Scientist: The binder covers an exposed loop, rich in proline and arginine, and a neighbouring acidic helix on a bacterial lipocalin-like domain-containing protein.

The target sequence is MDPLLQHWIHSHEEDTDTEMVFRPASFNFPPARGRKGFELSPDGALIDYGIGPADRRQQTSGKWKRTGDDLTLDAGARRVLKIVSVSNDRLVAKK

The starting minibinder, 63 residues long, is QNYSAEEYFEFFLDALLAGDERAARRYYYLMAGQDPITRERLRADPGVFRRFLEYQREYYLGQ

How do they meet?

Colleague: The binder's helices gather around the target loop from Phe27 to Lys36, and also reach target His12, Glu13 and Glu14. All structures and outcomes here are computed predictions, not measurements. Each variant carries replacements in the binder and is compared with the reference, the best design so far.

Scientist: What happens in helix 4 with asparagine in place of Arg51 and tyrosine in place of Phe52?

Colleague: The variant scores below the starting design. Asn51 keeps a hydrogen bond to the target backbone at Glu13 and adds one at Asp15, while Tyr52 bonds to the backbone of target Pro31. Some packing disappears elsewhere, including binder Leu13 against target Arg33, which may outweigh the new bonds.

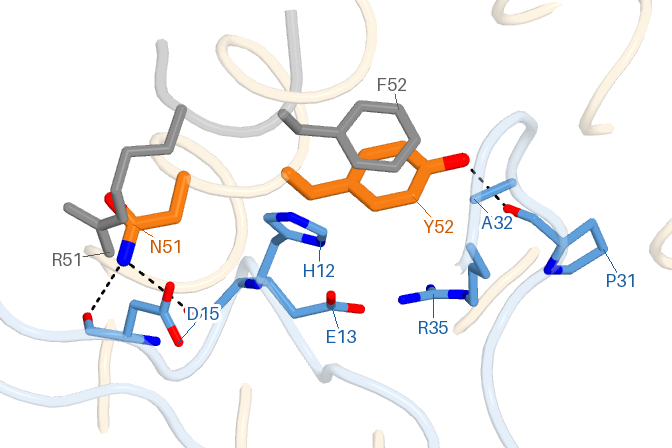
Asn51 and Tyr52 near target Glu13, Asp15 and Pro31, with old side chains gray, new ones orange and target residues blue. Here and below, any dashes link polar atoms that lie close in one sampled model; the discussion ignores those that don't recur across predictions.

Scientist: And leucine in place of Asp35, in a loop, with asparagine in place of Phe52?

Colleague: It comes out about level, so the reference stays. Leu35 still rests against target Pro30. Asn52 trades packing against target Glu13 and Ala32 for a hydrogen bond to target His12.

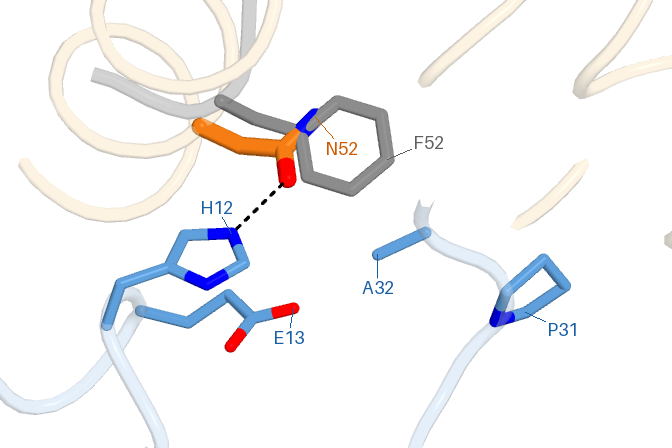
Asparagine in place of Phe52, near target His12, Glu13 and Ala32.

Scientist: What about arginine in place of Glu54 and glutamate in place of Gln56, both in helix 4?

Colleague: That falls far behind, with no reliably predicted arrangement. Glu54 has no steady target contact, but Gln56 lies against target Arg33 and bonds to its backbone. Glutamate lacks glutamine's hydrogen-bond donor, a plausible cause, though the replacements cannot be separated.

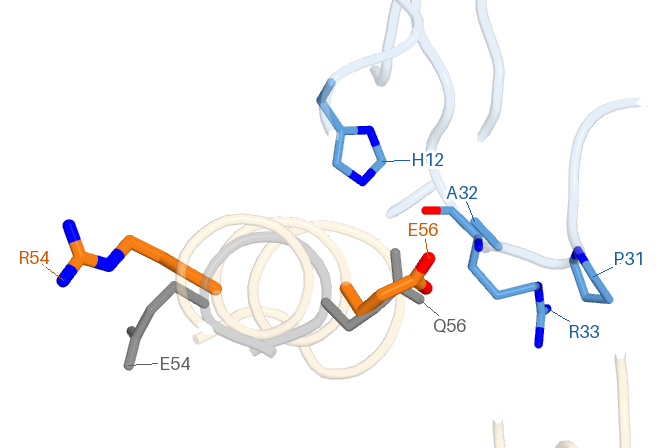
Arg54 and Glu56 laid onto the earlier design's pose, near target Ala32 and Arg33.

Scientist: Glutamine in place of Leu13, in helix 1, and valine in place of Asp35?

Colleague: This scores far below the reference, and the binder's placement is uncertain. The original residues touch target Arg33 and Pro30 respectively, and disturbing either contact could be responsible.

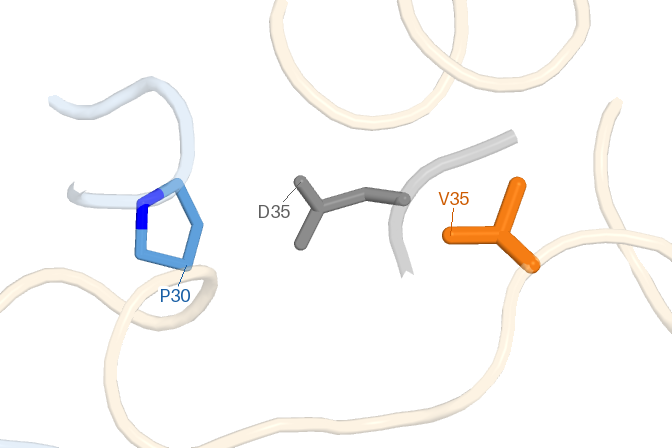
Valine in place of Asp35, laid onto the earlier design's pose beside target Pro30.

Scientist: How does tryptophan in place of Asp35 fare with serine in place of Tyr59?

Colleague: It comes out far behind in the prediction, without a dependable docking. Tyr59, in helix 4, spans target Arg33, Gly34, Ile51 and Asp55. Serine is probably too small to cover that patch, and tryptophan may also crowd target Pro30.

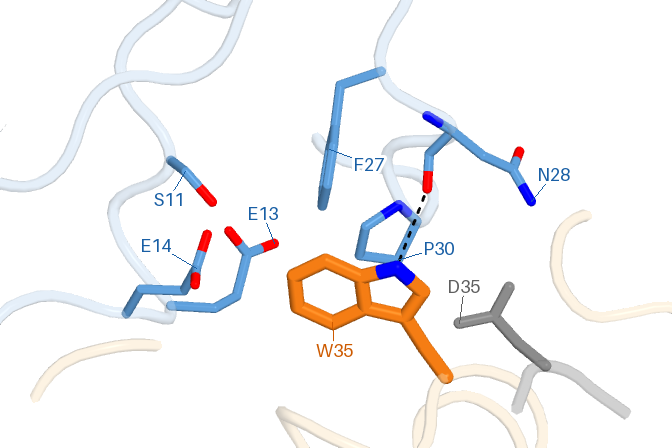
Tryptophan in place of Asp35, with target Phe27, Asn28 and Pro30.

Scientist: Histidine in place of Phe52, with aspartate in place of Glu54?

Colleague: The pair scores far above the starting design and becomes the reference. His52 retains packing against target Glu13 and Ala32, reaches target His12, and bonds to the backbone of target Pro31. Asp54 has no steady contact. Histidine looks the likelier contributor, but Tyr52 makes that same bond in a losing variant, so the bond alone is no explanation.

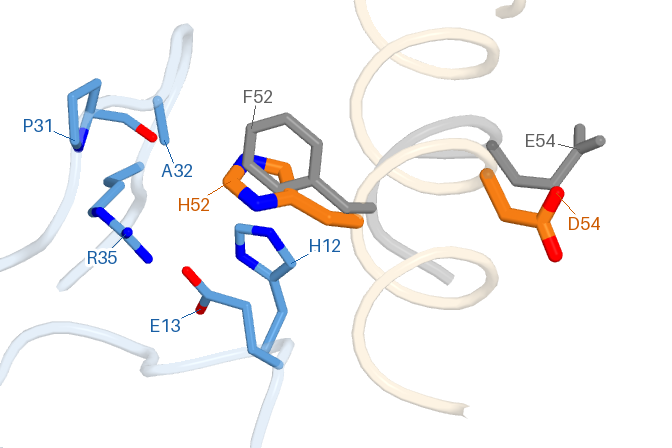
His52 and Asp54, with target His12, Glu13, Pro31 and Ala32.

Scientist: What does arginine in place of Thr38 do, in helix 3?

Colleague: It comes out ahead and is carried forward. Threonine only grazes target Pro30, whereas arginine lies along target Asn28, Phe29 and Pro30, hydrogen-bonding to Asn28 and the Phe29 backbone. Its length and donor groups seem to suit this loop. Binder Asp35 and Arg41 also gain bonds to target Asn28.

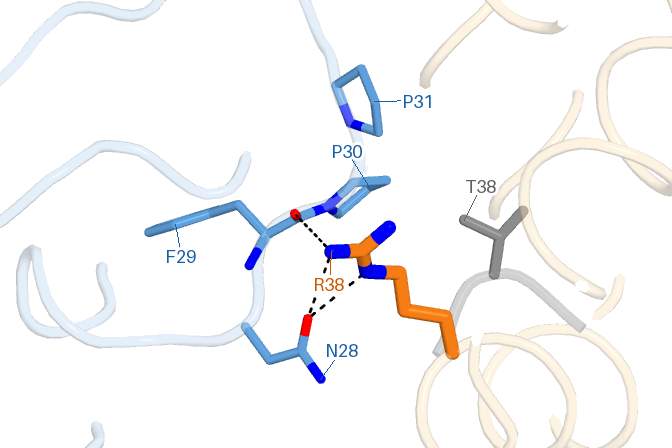
Arginine in place of Thr38, beside target Asn28, Phe29 and Pro30.

Scientist: Consider arginine in place of Glu10, in helix 1, and alanine in place of Arg41, in helix 3.

Colleague: The variant lands far behind, with no trustworthy placement. Glu10 forms a salt bridge with target Arg33, which arginine would probably repel. Alanine, meanwhile, cannot reproduce Arg41's reach to target Phe27 and the Asn28 backbone. Either loss could matter.

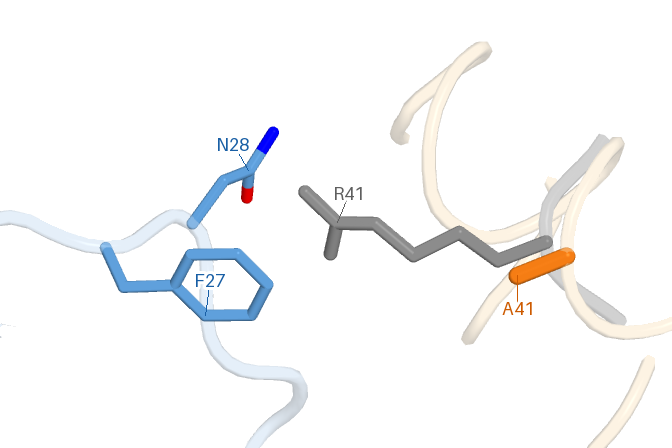
Alanine in place of Arg41, laid onto the earlier design's pose near target Phe27 and Asn28.

Scientist: And lysine in place of Arg41, with isoleucine in place of Tyr59?

Colleague: It scores far below the reference. Lys41 leaves target Phe27 and Asn28 for a salt bridge with target Glu14, close to the like charge of target Arg23. Ile59 merely brushes the target loop, losing tyrosine's broad packing and its hydrogen bond to target Asp55.

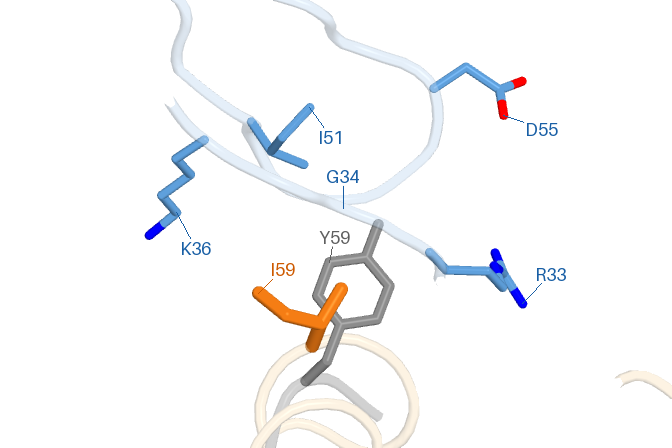
Isoleucine in place of Tyr59, with target Arg33, Gly34, Ile51 and Asp55.

Scientist: Proline in place of Leu13 and asparagine in place of Gln56?

Colleague: The prediction puts this far behind and leaves the complex unresolved. Both positions face target Arg33. Proline may distort helix 1, and asparagine may be too short for glutamine's backbone bond.

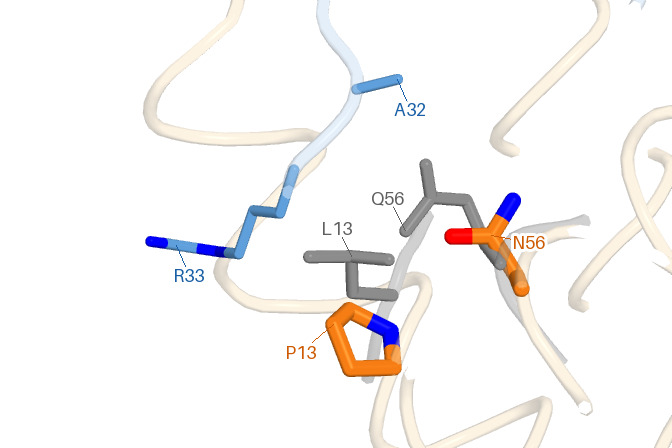
Pro13 and Asn56, with target Ala32 and Arg33.

Scientist: What about valine in place of Ile37, in helix 3, with lysine in place of Arg41?

Colleague: That scores below the reference. Valine loses isoleucine's faint contact with target Asn28, and Lys41 again sits by target Glu14 and Arg23. Both lysine variants suggest that positive charge alone cannot substitute for Arg41, although neither isolates it.

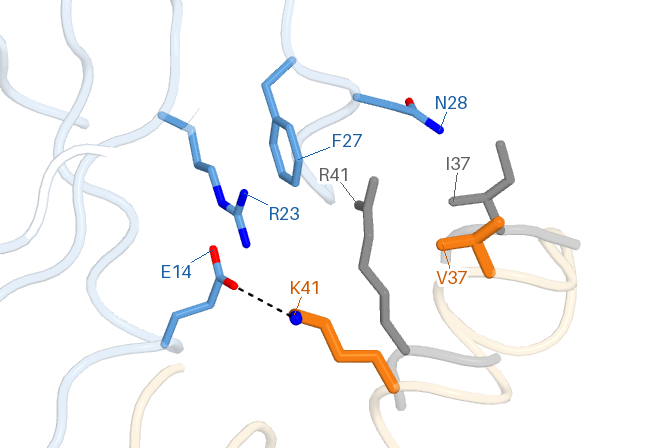
Val37 and Lys41, with target Glu14, Arg23, Phe27 and Asn28.

Scientist: Leucine in place of Asp35 and methionine in place of Arg41?

Colleague: Together they come out far behind, with no convincing fit. Neither side chain can supply the original hydrogen bonds to target Asn28. Leu35 is tolerated in an earlier variant, which casts suspicion on methionine, but that variant's reference lacks these bonds.

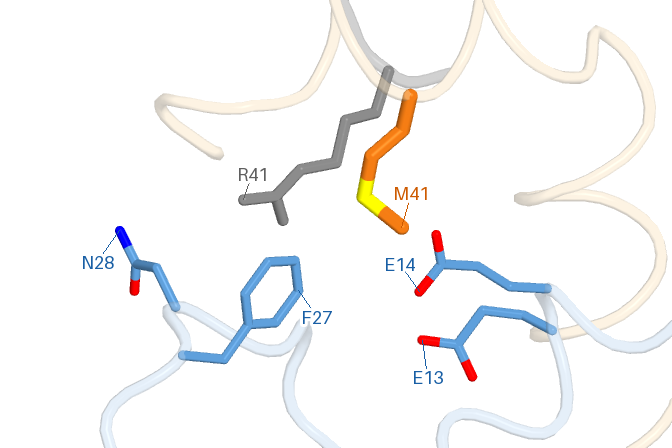
Methionine in place of Arg41, near target Glu14, Phe27 and Asn28.

Scientist: How about glutamate in place of Asp35 and alanine in place of His52?

Colleague: This variant scores above the reference and takes over. Glu35 keeps the bond to target Asn28. Ala52 only skims target His12 and Glu13 and gives up the bond to target Pro31, while binder Arg51 gains contact with target Asp15. Histidine is evidently dispensable here, but the contacts don't clearly explain the gain.

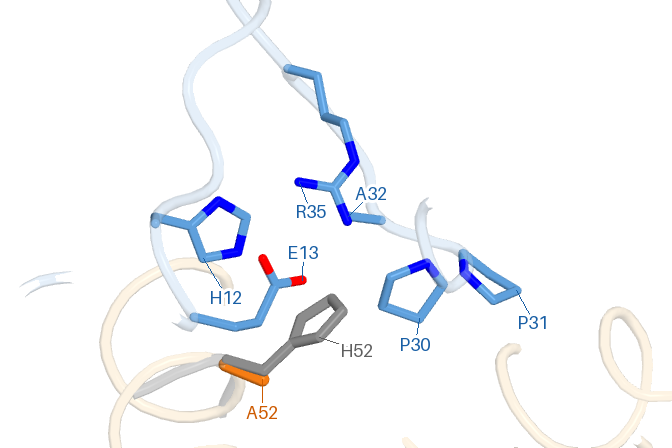
Alanine in place of His52, near target His12, Glu13 and Pro31.

Scientist: Isoleucine in place of Phe9, in helix 1?

Colleague: It falls far behind, and the binder cannot be placed with confidence. Phe9 covers target Pro31, Ala32 and Arg33. Aromatic rings sit well against proline and flat stretches of backbone, which a shorter, branched side chain probably cannot match.

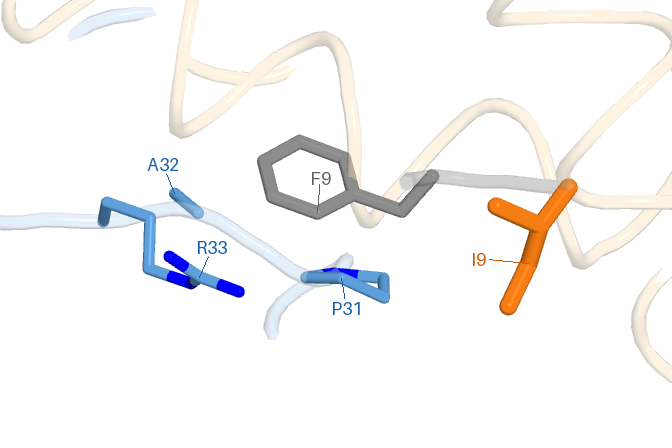
Isoleucine in place of Phe9, laid onto the earlier design's pose by target Pro31, Ala32 and Arg33.

Scientist: And glutamate in place of Leu13?

Colleague: That scores far below the reference, with no settled binding geometry. Leucine leans against target Arg33. Although glutamate offers an opposite charge, the position seems to need nonpolar packing, consistent with the losing glutamine and proline variants.

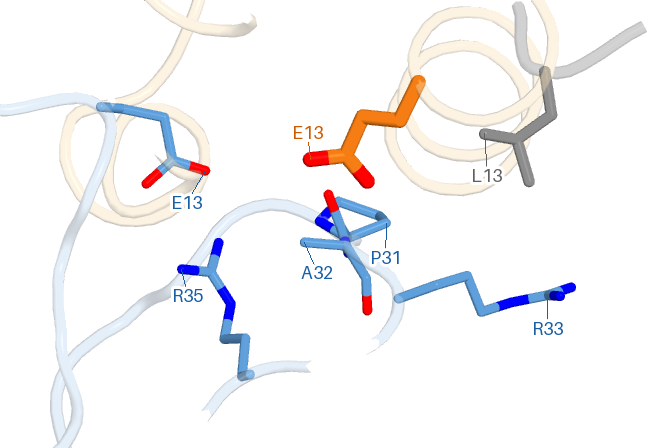
Glutamate in place of Leu13, laid onto the earlier design's pose near target Ala32 and Arg33.

Scientist: What does histidine in place of Gln56 do?

Colleague: It roughly ties, so glutamine stays. His56 preserves the packing and backbone bond with target Arg33 and also touches target Ala32. A donor with enough reach may be what counts, which would fit the glutamate and asparagine variants too.

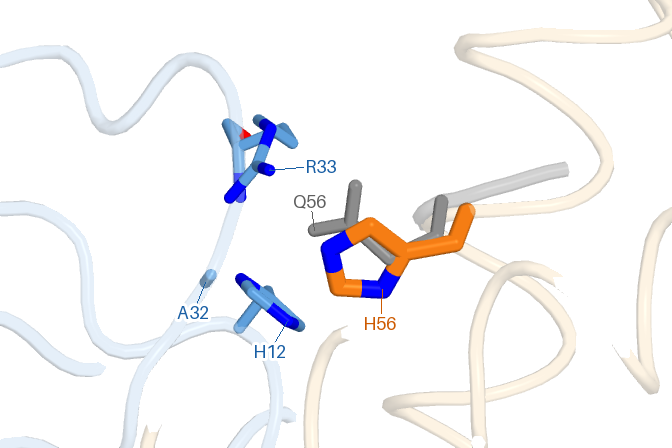
Histidine in place of Gln56, with target His12, Ala32 and Arg33.

Scientist: Which design is best overall?

Colleague: The one carrying Glu35, Arg38, Ala52 and Asp54. It comes out far ahead of the start, with a confidently predicted interface.

Its sequence is QNYSAEEYFEFFLDALLAGDERAARRYYYLMAGQEPIRRERLRADPGVFRRALDYQREYYLGQ

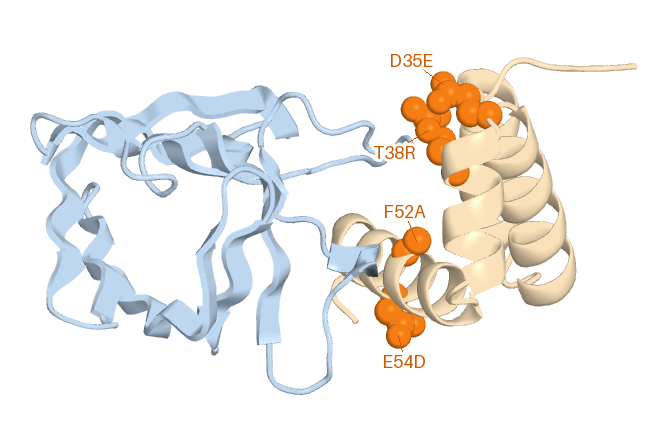
The whole final complex, with the target pale blue, the binder pale orange and side chains that differ from the start as orange spheres.

Scientist: So what does this target want from a binder?

Colleague: The predictions favor enclosing target Arg33 and its neighbours with an aromatic ring at binder position 9, a nonpolar side chain at 13, and a donor such as glutamine or histidine at 56. Acidic Glu10 and broad Tyr59 also appear worth keeping, though that evidence comes from paired replacements.

Around target Asn28, they favor hydrogen bonding from binder Arg38, Arg41 and an acidic residue at 35. Binder Arg51, Tyr55 and Tyr60 add further modelled contacts, while position 52 can be small. They disfavor isoleucine at 9, polar residues or proline at 13, and variants that shrink Tyr59 or give up Arg41.